Designing a minibinder against a STAS domain-containing protein

The site on this STAS domain-containing protein, from a Gammaproteobacteria bacterium, posed a mixed chemical problem. Its helices and loops presented leucines, valines, alanines, a proline and a phenylalanine, interspersed with polar and acidic groups. A binder had to cover the nonpolar surface while accommodating those groups. All structures and outcomes here came from computational prediction, and real binding may differ.

Target sequence: MSGIDDADCISAMNSQLSEGAVTRAEIVRTGEARYQVSGDLVFATVPALLQKAAPLLAQSRVVTLDLAAVGHCDSAGLALLLEWVATGASVGQRISFLNIPEALVGIARLSNAESLLPTA

Starting binder sequence: SVDDLSEEELNRLAELFFKELGKEVKDEFKGKSEKEREKIVEKAFDKLEKEPKYSKAVKKLEEESPGFKKYFIKLFLTYMNLLEFFEELQ

Predicted starting complex, target first:
Amino acid sequence: MSGIDDADCISAMNSQLSEGAVTRAEIVRTGEARYQVSGDLVFATVPALLQKAAPLLAQSRVVTLDLAAVGHCDSAGLALLLEWVATGASVGQRISFLNIPEALVGIARLSNAESLLPTA
Amino acid sequence: SVDDLSEEELNRLAELFFKELGKEVKDEFKGKSEKEREKIVEKAFDKLEKEPKYSKAVKKLEEESPGFKKYFIKLFLTYMNLLEFFEELQ
């Protein structure tokens, strides 16, 4: 690590990760009980996604959320998945996730929350 | 573009706001009901959003997604409740 200054490393990472801006999070229905989530699941995008998803997910008693098209994610992404599970449980809805990004699996393990994420 | 706050800057400020909110409410949260916690968080949110550091970011996020505050607080409460749950198990 001695060959890279902190400022240079941070600048390069930010340029690579942030170039082209944060991608808006979206959710679309792809089947009767299946939805695809796409874009970045980060603090700026997750509240809007949660709002958009609420009426959409309320249409199904069994919900499978496919995360294969999710880009960057952080702790807000984990909180989103857990909020969906909690909301579903309160109304008798069954929530399952497909293709949880490895970054979110890692965050879930560090937070001891991995067992709370139903997978299909 | 030429906006004062890029989407990257908005996300970083939102993340920092989330963390500062946690610091603001942590000592007051213990032993509180769900309704009490919600009020504590709303009060802290209102206090923090007035700071010059956060005011533009929060305003822009609310304009882009009406109801941002409501859903941000919902997300925050879920996250904080889970952190407490796991601390009690360990």

The 90-residue binder met the target mainly through its first and fourth helices. Each variant was made from, and compared with, the parent sequence, meaning the best design up to that point. All replacements were in the binder.

1. Y71L replaced a tyrosine in helix 4 that lay against target P47, L50 and Q51. With Y71L in place, the target was predicted to be engaged less well than by the parent sequence. Leucine reached the same residues, while binder L75 gained target L50 and binder F72 lost target P47. Leucine may have covered this patch less fully than a broad ring. Y71 stayed.

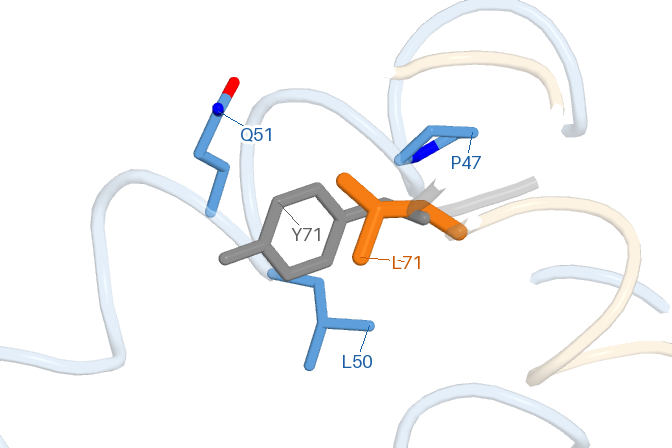
Y71L beside target P47, L50 and Q51, with the old side chain gray, the new one orange and target residues blue. The close-ups each come from a single predicted structure, whose polar contacts are dashed; a bond that most other predictions lack is treated as absent in the text.

2. F18W changed a phenylalanine in helix 1 that touched target F43. The predicted effect was much stronger binding. Tryptophan kept F43 and also reached target A79, while binder L75 gained target L50 and E83. The larger ring system probably filled space between a target loop and helix. F18W entered the parent sequence.

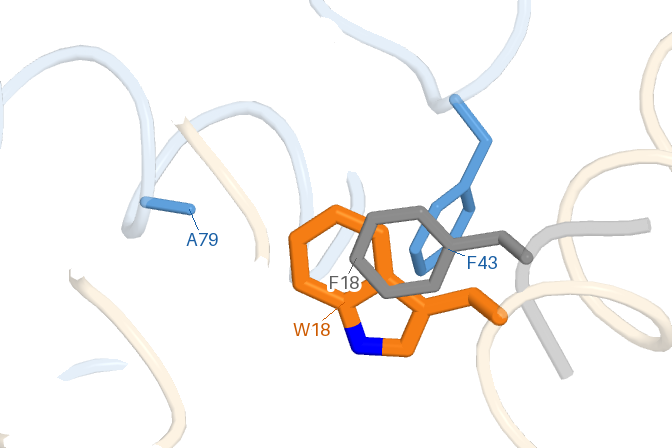
F18W with target F43 and A79.

3. Y71L was tried again, now alongside W18, replacing the ring that rested on target P47, L50 and Q51. This variant was expected to bind the target far worse. Leucine retained those neighbors and binder L83 gained target S111, but the backbone hydrogen bond from binder P66 to target Q51 disappeared. Again, an aliphatic side chain seemed a poor substitute for the ring, and Y71 remained.

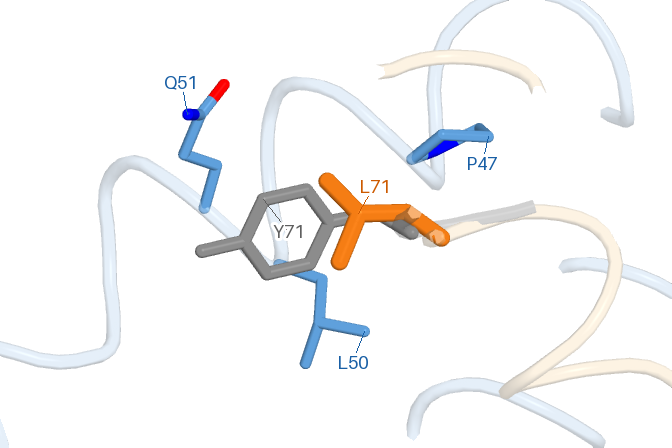
Y71L with target P47, L50 and Q51.

4. E15V and Y79Q came together. Binder E15 had touched target F43 and sat near the like charge of target D74, while binder Y79 had touched target A79. The pair was predicted to make the binder bind far worse. No reliable bound arrangement emerged, so contacts could not explain the loss or assign it to either replacement. Both were dropped.

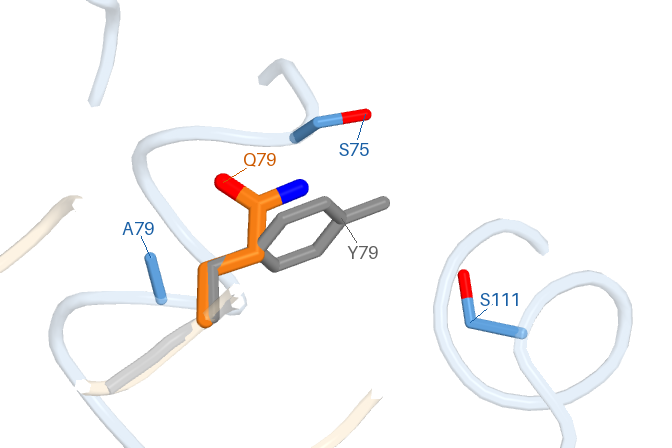
Y79Q near target S75, A79 and S111, with the variant superimposed on the earlier design's pose.

5. A14L enlarged a helix 1 alanine that touched target F43. With A14L in place, the modelled complex held together about as well as before. Leucine added target A44, but binder L61 lost its contact with that same residue, so the change may simply have traded one contact for another. A14 was kept.

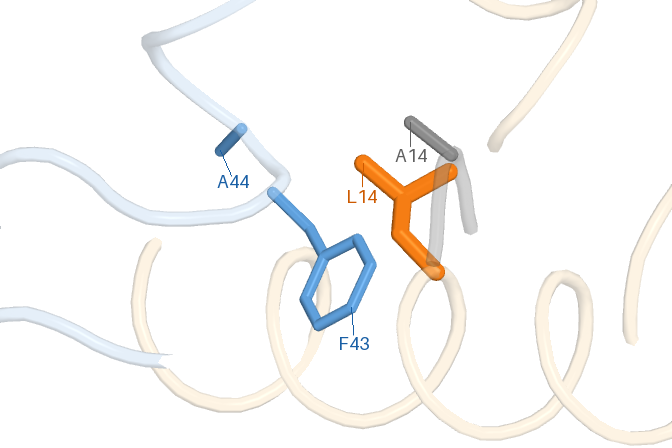
A14L with target F43 and A44.

6. L82F replaced a helix 4 leucine that touched the target's own L82. The expected effect was stronger binding. Phenylalanine kept that contact and extended to target S111, A113 and L116, while binder A14 gained target A44. The ring apparently spanned a largely nonpolar patch that leucine only partly covered. L82F joined the parent sequence.

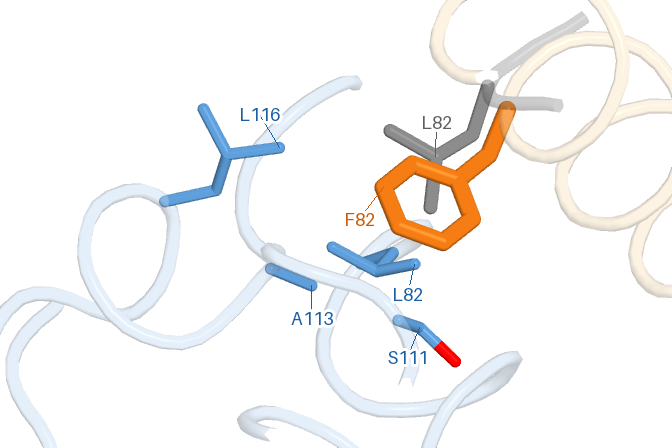
Binder L82F with target L82, S111, A113 and L116.

7. F72M changed a helix 4 phenylalanine that leaned on target P47. The variant was predicted to bind the target worse. Methionine still touched P47, but binder L61 lost target A44. Aromatic faces often stack well on proline, and a flexible chain may have given less support. F72 stayed.

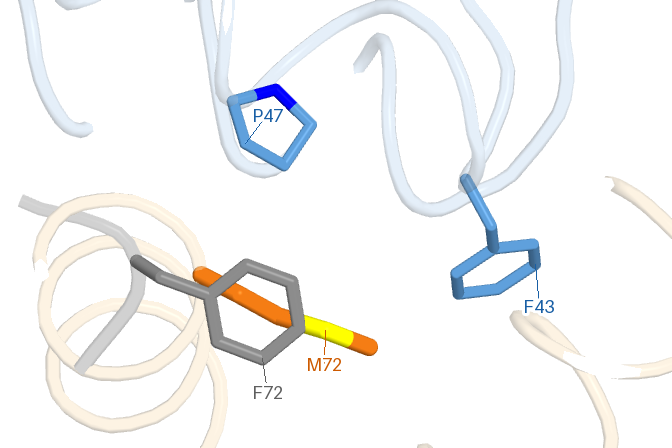
F72M near target F43 and P47.

8. E8K and S65N were combined. Binder E8, in helix 1, had touched target G20, and binder S65, in a loop, had touched target A48 and hydrogen-bonded to target Q51. Together they made no clear difference to predicted binding. K8 only grazed target V22, and N65 kept A48 but lacked the hydrogen bond. Binder P66 also lost its bond to Q51, suggesting that these loop bonds were dispensable here. Neither replacement was retained.

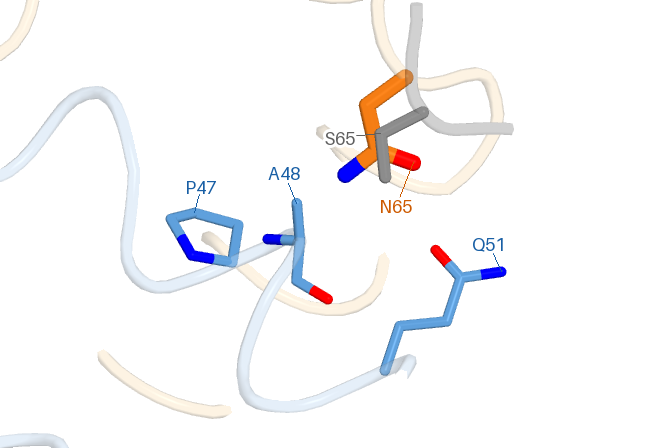
S65N near target P47, A48 and Q51.

9. W18F restored the original residue where tryptophan had bridged target F43 and A79. With W18F in place, the target was predicted to be held less well. Phenylalanine reached only F43, and binder L75 lost target E83. This reversal supported the inference that tryptophan's extra reach mattered, and W18 remained.

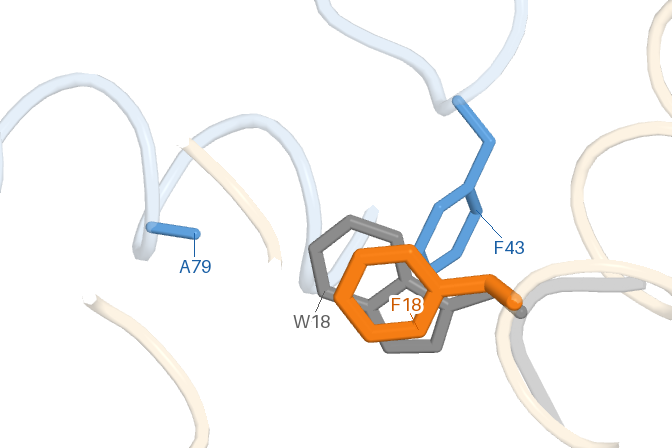
W18F with target F43 and A79.

10. E8K, now alone, reversed the charge of the side chain touching target G20. Computed binding became neither stronger nor weaker. Lysine touched G20 too, and binder E15 lay close to target D74. Charge at position 8 seemed to matter little, and E8 was kept.

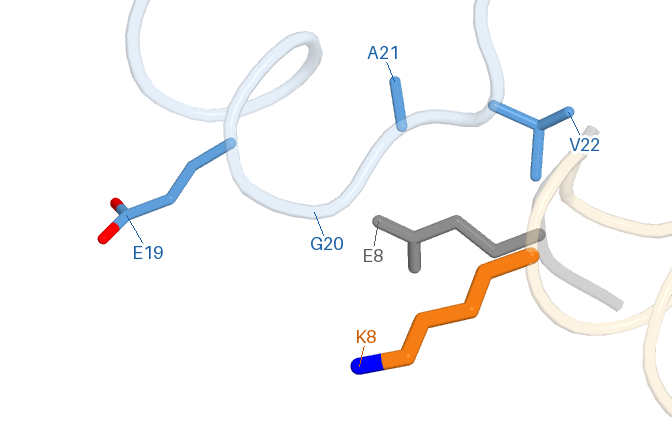
E8K beside target E19, G20, A21 and V22.

11. Y71D put a short acid in place of the ring covering target P47, L50 and Q51. The variant was predicted to bind worse. Aspartate touched the same residues and added a hydrogen bond to Q51, while binder F82 gained target L78 and binder A14 lost target A44. The new bond apparently could not repay the loss of the ring's broad surface, in keeping with the leucine results. Y71 stayed.

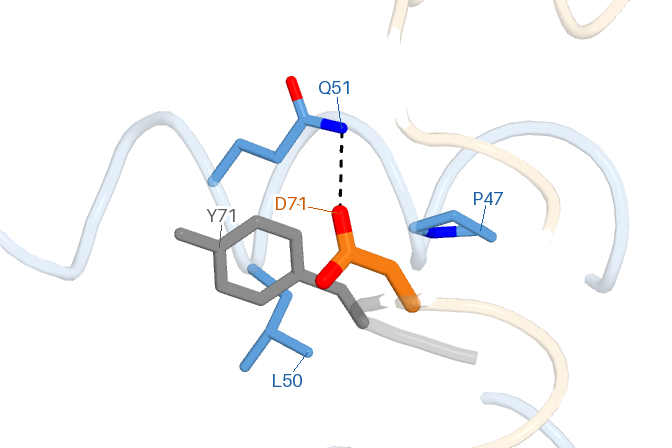
Y71D with target P47, L50 and Q51.

12. E8Q removed the charge from the binder residue next to target G20. Its predicted binding was no different from that of the parent sequence. Glutamine touched target S18 and hydrogen-bonded to the backbone of S18 and G20. Such bonds at an interface's edge may only replace bonds to water. E8Q was not carried forward.

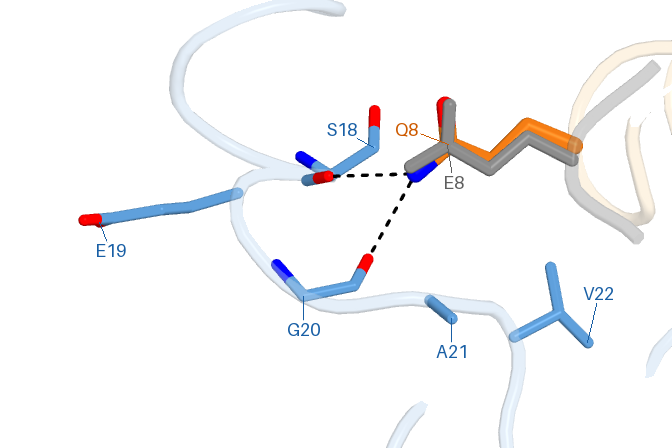
E8Q beside the target stretch from S18 to V22.

13. Y79F removed the hydroxyl from the helix 4 tyrosine that touched target A79. With Y79F in place, the target was expected to be engaged about as well as before. Phenylalanine kept the contact, suggesting that the hydroxyl contributed little. Y79 remained.

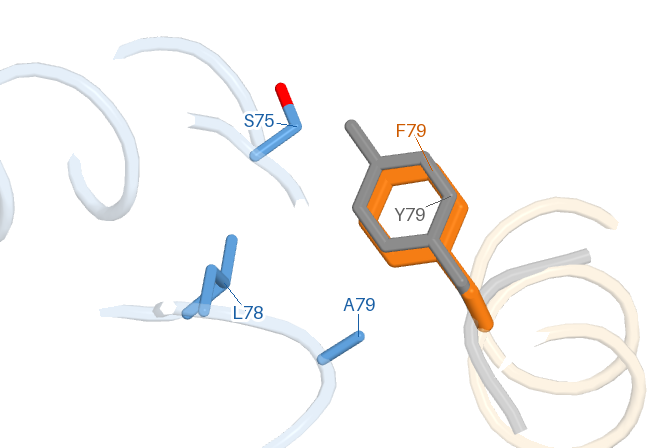
Y79F near target S75, L78 and A79.

14. Y79E and F82L replaced two binder rings, the first touching target A79 and the second touching target L82, S111, A113 and L116. The predicted effect was weaker binding. E79 only brushed target S75 and A79, the new leucine lost S111 and A113, and binder T78 no longer nestled against target E83. Reduced coverage at position 82 would fit variant 6, although this pair alone could not separate the causes. Both were rejected.

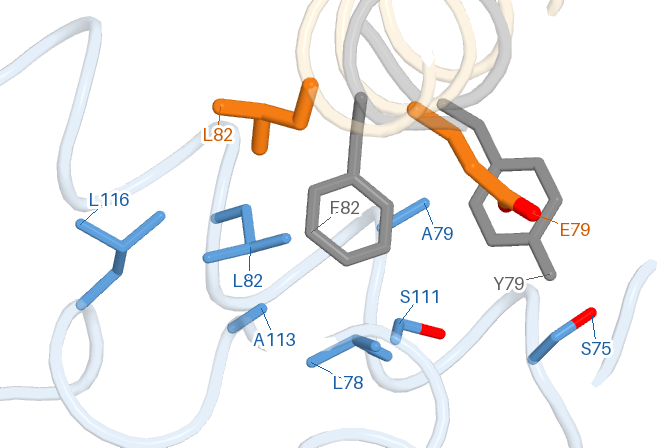
Binder F82L and Y79E with target S75, L78, A79, L82, S111, A113 and L116.

15. E8K and Y79E altered the binder residues touching target G20 and A79, respectively. This variant was expected to bind about equally well. K8 skimmed target E19, G20 and V22, and E79 made only slight contact with target S75 and A79. Since E8K alone had been neutral, position 79 seemed not to need its ring, which pointed to F82L as the main cost in variant 14. The parent sequence was unchanged.

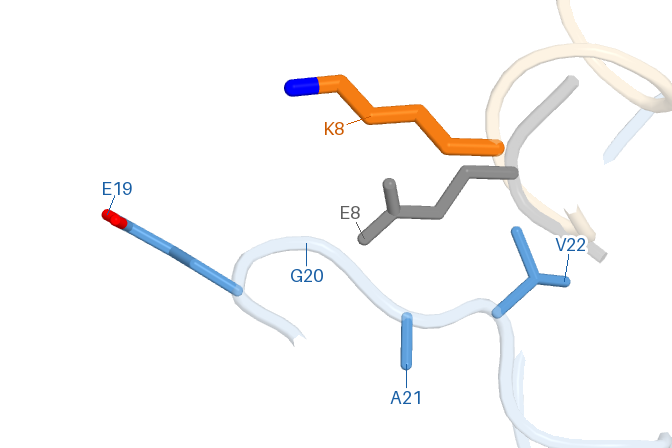
E8K near target E19, G20, A21 and V22.

16. E62Q and F86L were made together. Binder E62, in helix 3, had no consistent target contact, whereas binder F86, in helix 4, touched target S111, N112, A113 and L116. The pair was predicted to make the binder bind better. Q62 also lacked consistent contact, and L86 kept only S111. Binder F82 exchanged target S111 for L78, binder F85 gained target L116, and the backbone bond to target Q51 passed from binder P66 to G67. A smaller residue 86 may have let its neighbors settle, but neither replacement was tested alone. Both were kept.

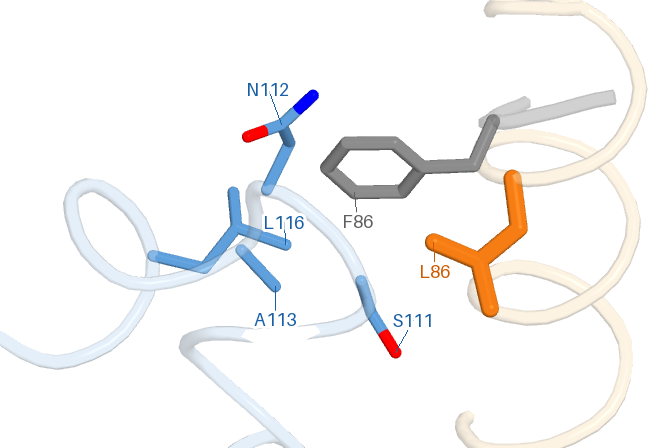
F86L with target S111, N112, A113 and L116.

The best design overall carried F18W, E62Q, L82F and F86L. It was predicted to bind far better than the starting design, with a confidently modelled interface.

Final binder sequence: SVDDLSEEELNRLAELFWKELGKEVKDEFKGKSEKEREKIVEKAFDKLEKEPKYSKAVKKLQEESPGFKKYFIKLFLTYMNFLEFLEELQ

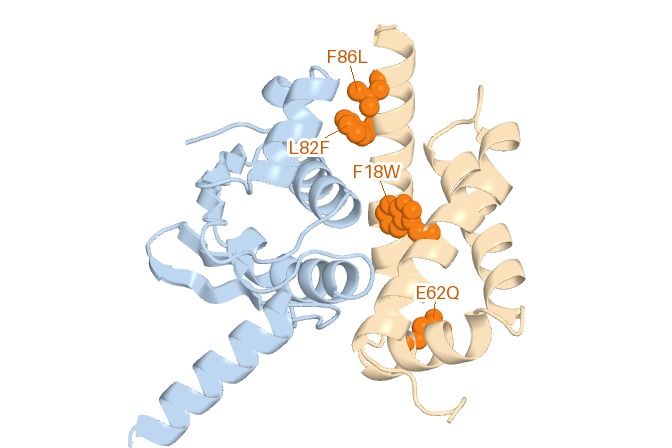
The final complex, with the target pale blue, the binder pale orange and side chains that differ from the start shown as orange spheres.

For this target, the predictions favored well-placed aromatic side chains on the binder: W18 bridging target F43 and A79, Y71 over target P47, L50 and Q51, F72 against target P47, and F82 across target L78, L82, A113 and L116. Around these, binder L75 supplied broad nonpolar contact, N11 hydrogen-bonded to the target backbone at F43 and A44, and T78 hydrogen-bonded to target E83, although none of those three was varied. Leucine at binder position 86 was favored in combination with Q62.

Binder positions 8, 14, 65 and 79 appeared more tolerant, and added hydrogen bonds at positions 8 and 71 brought no predicted gain. The predictions argued against smaller or nonaromatic residues at binder positions 18, 71, 72 and 82, and against pairing E15V with Y79Q, even though E15 sat near the like-charged target D74.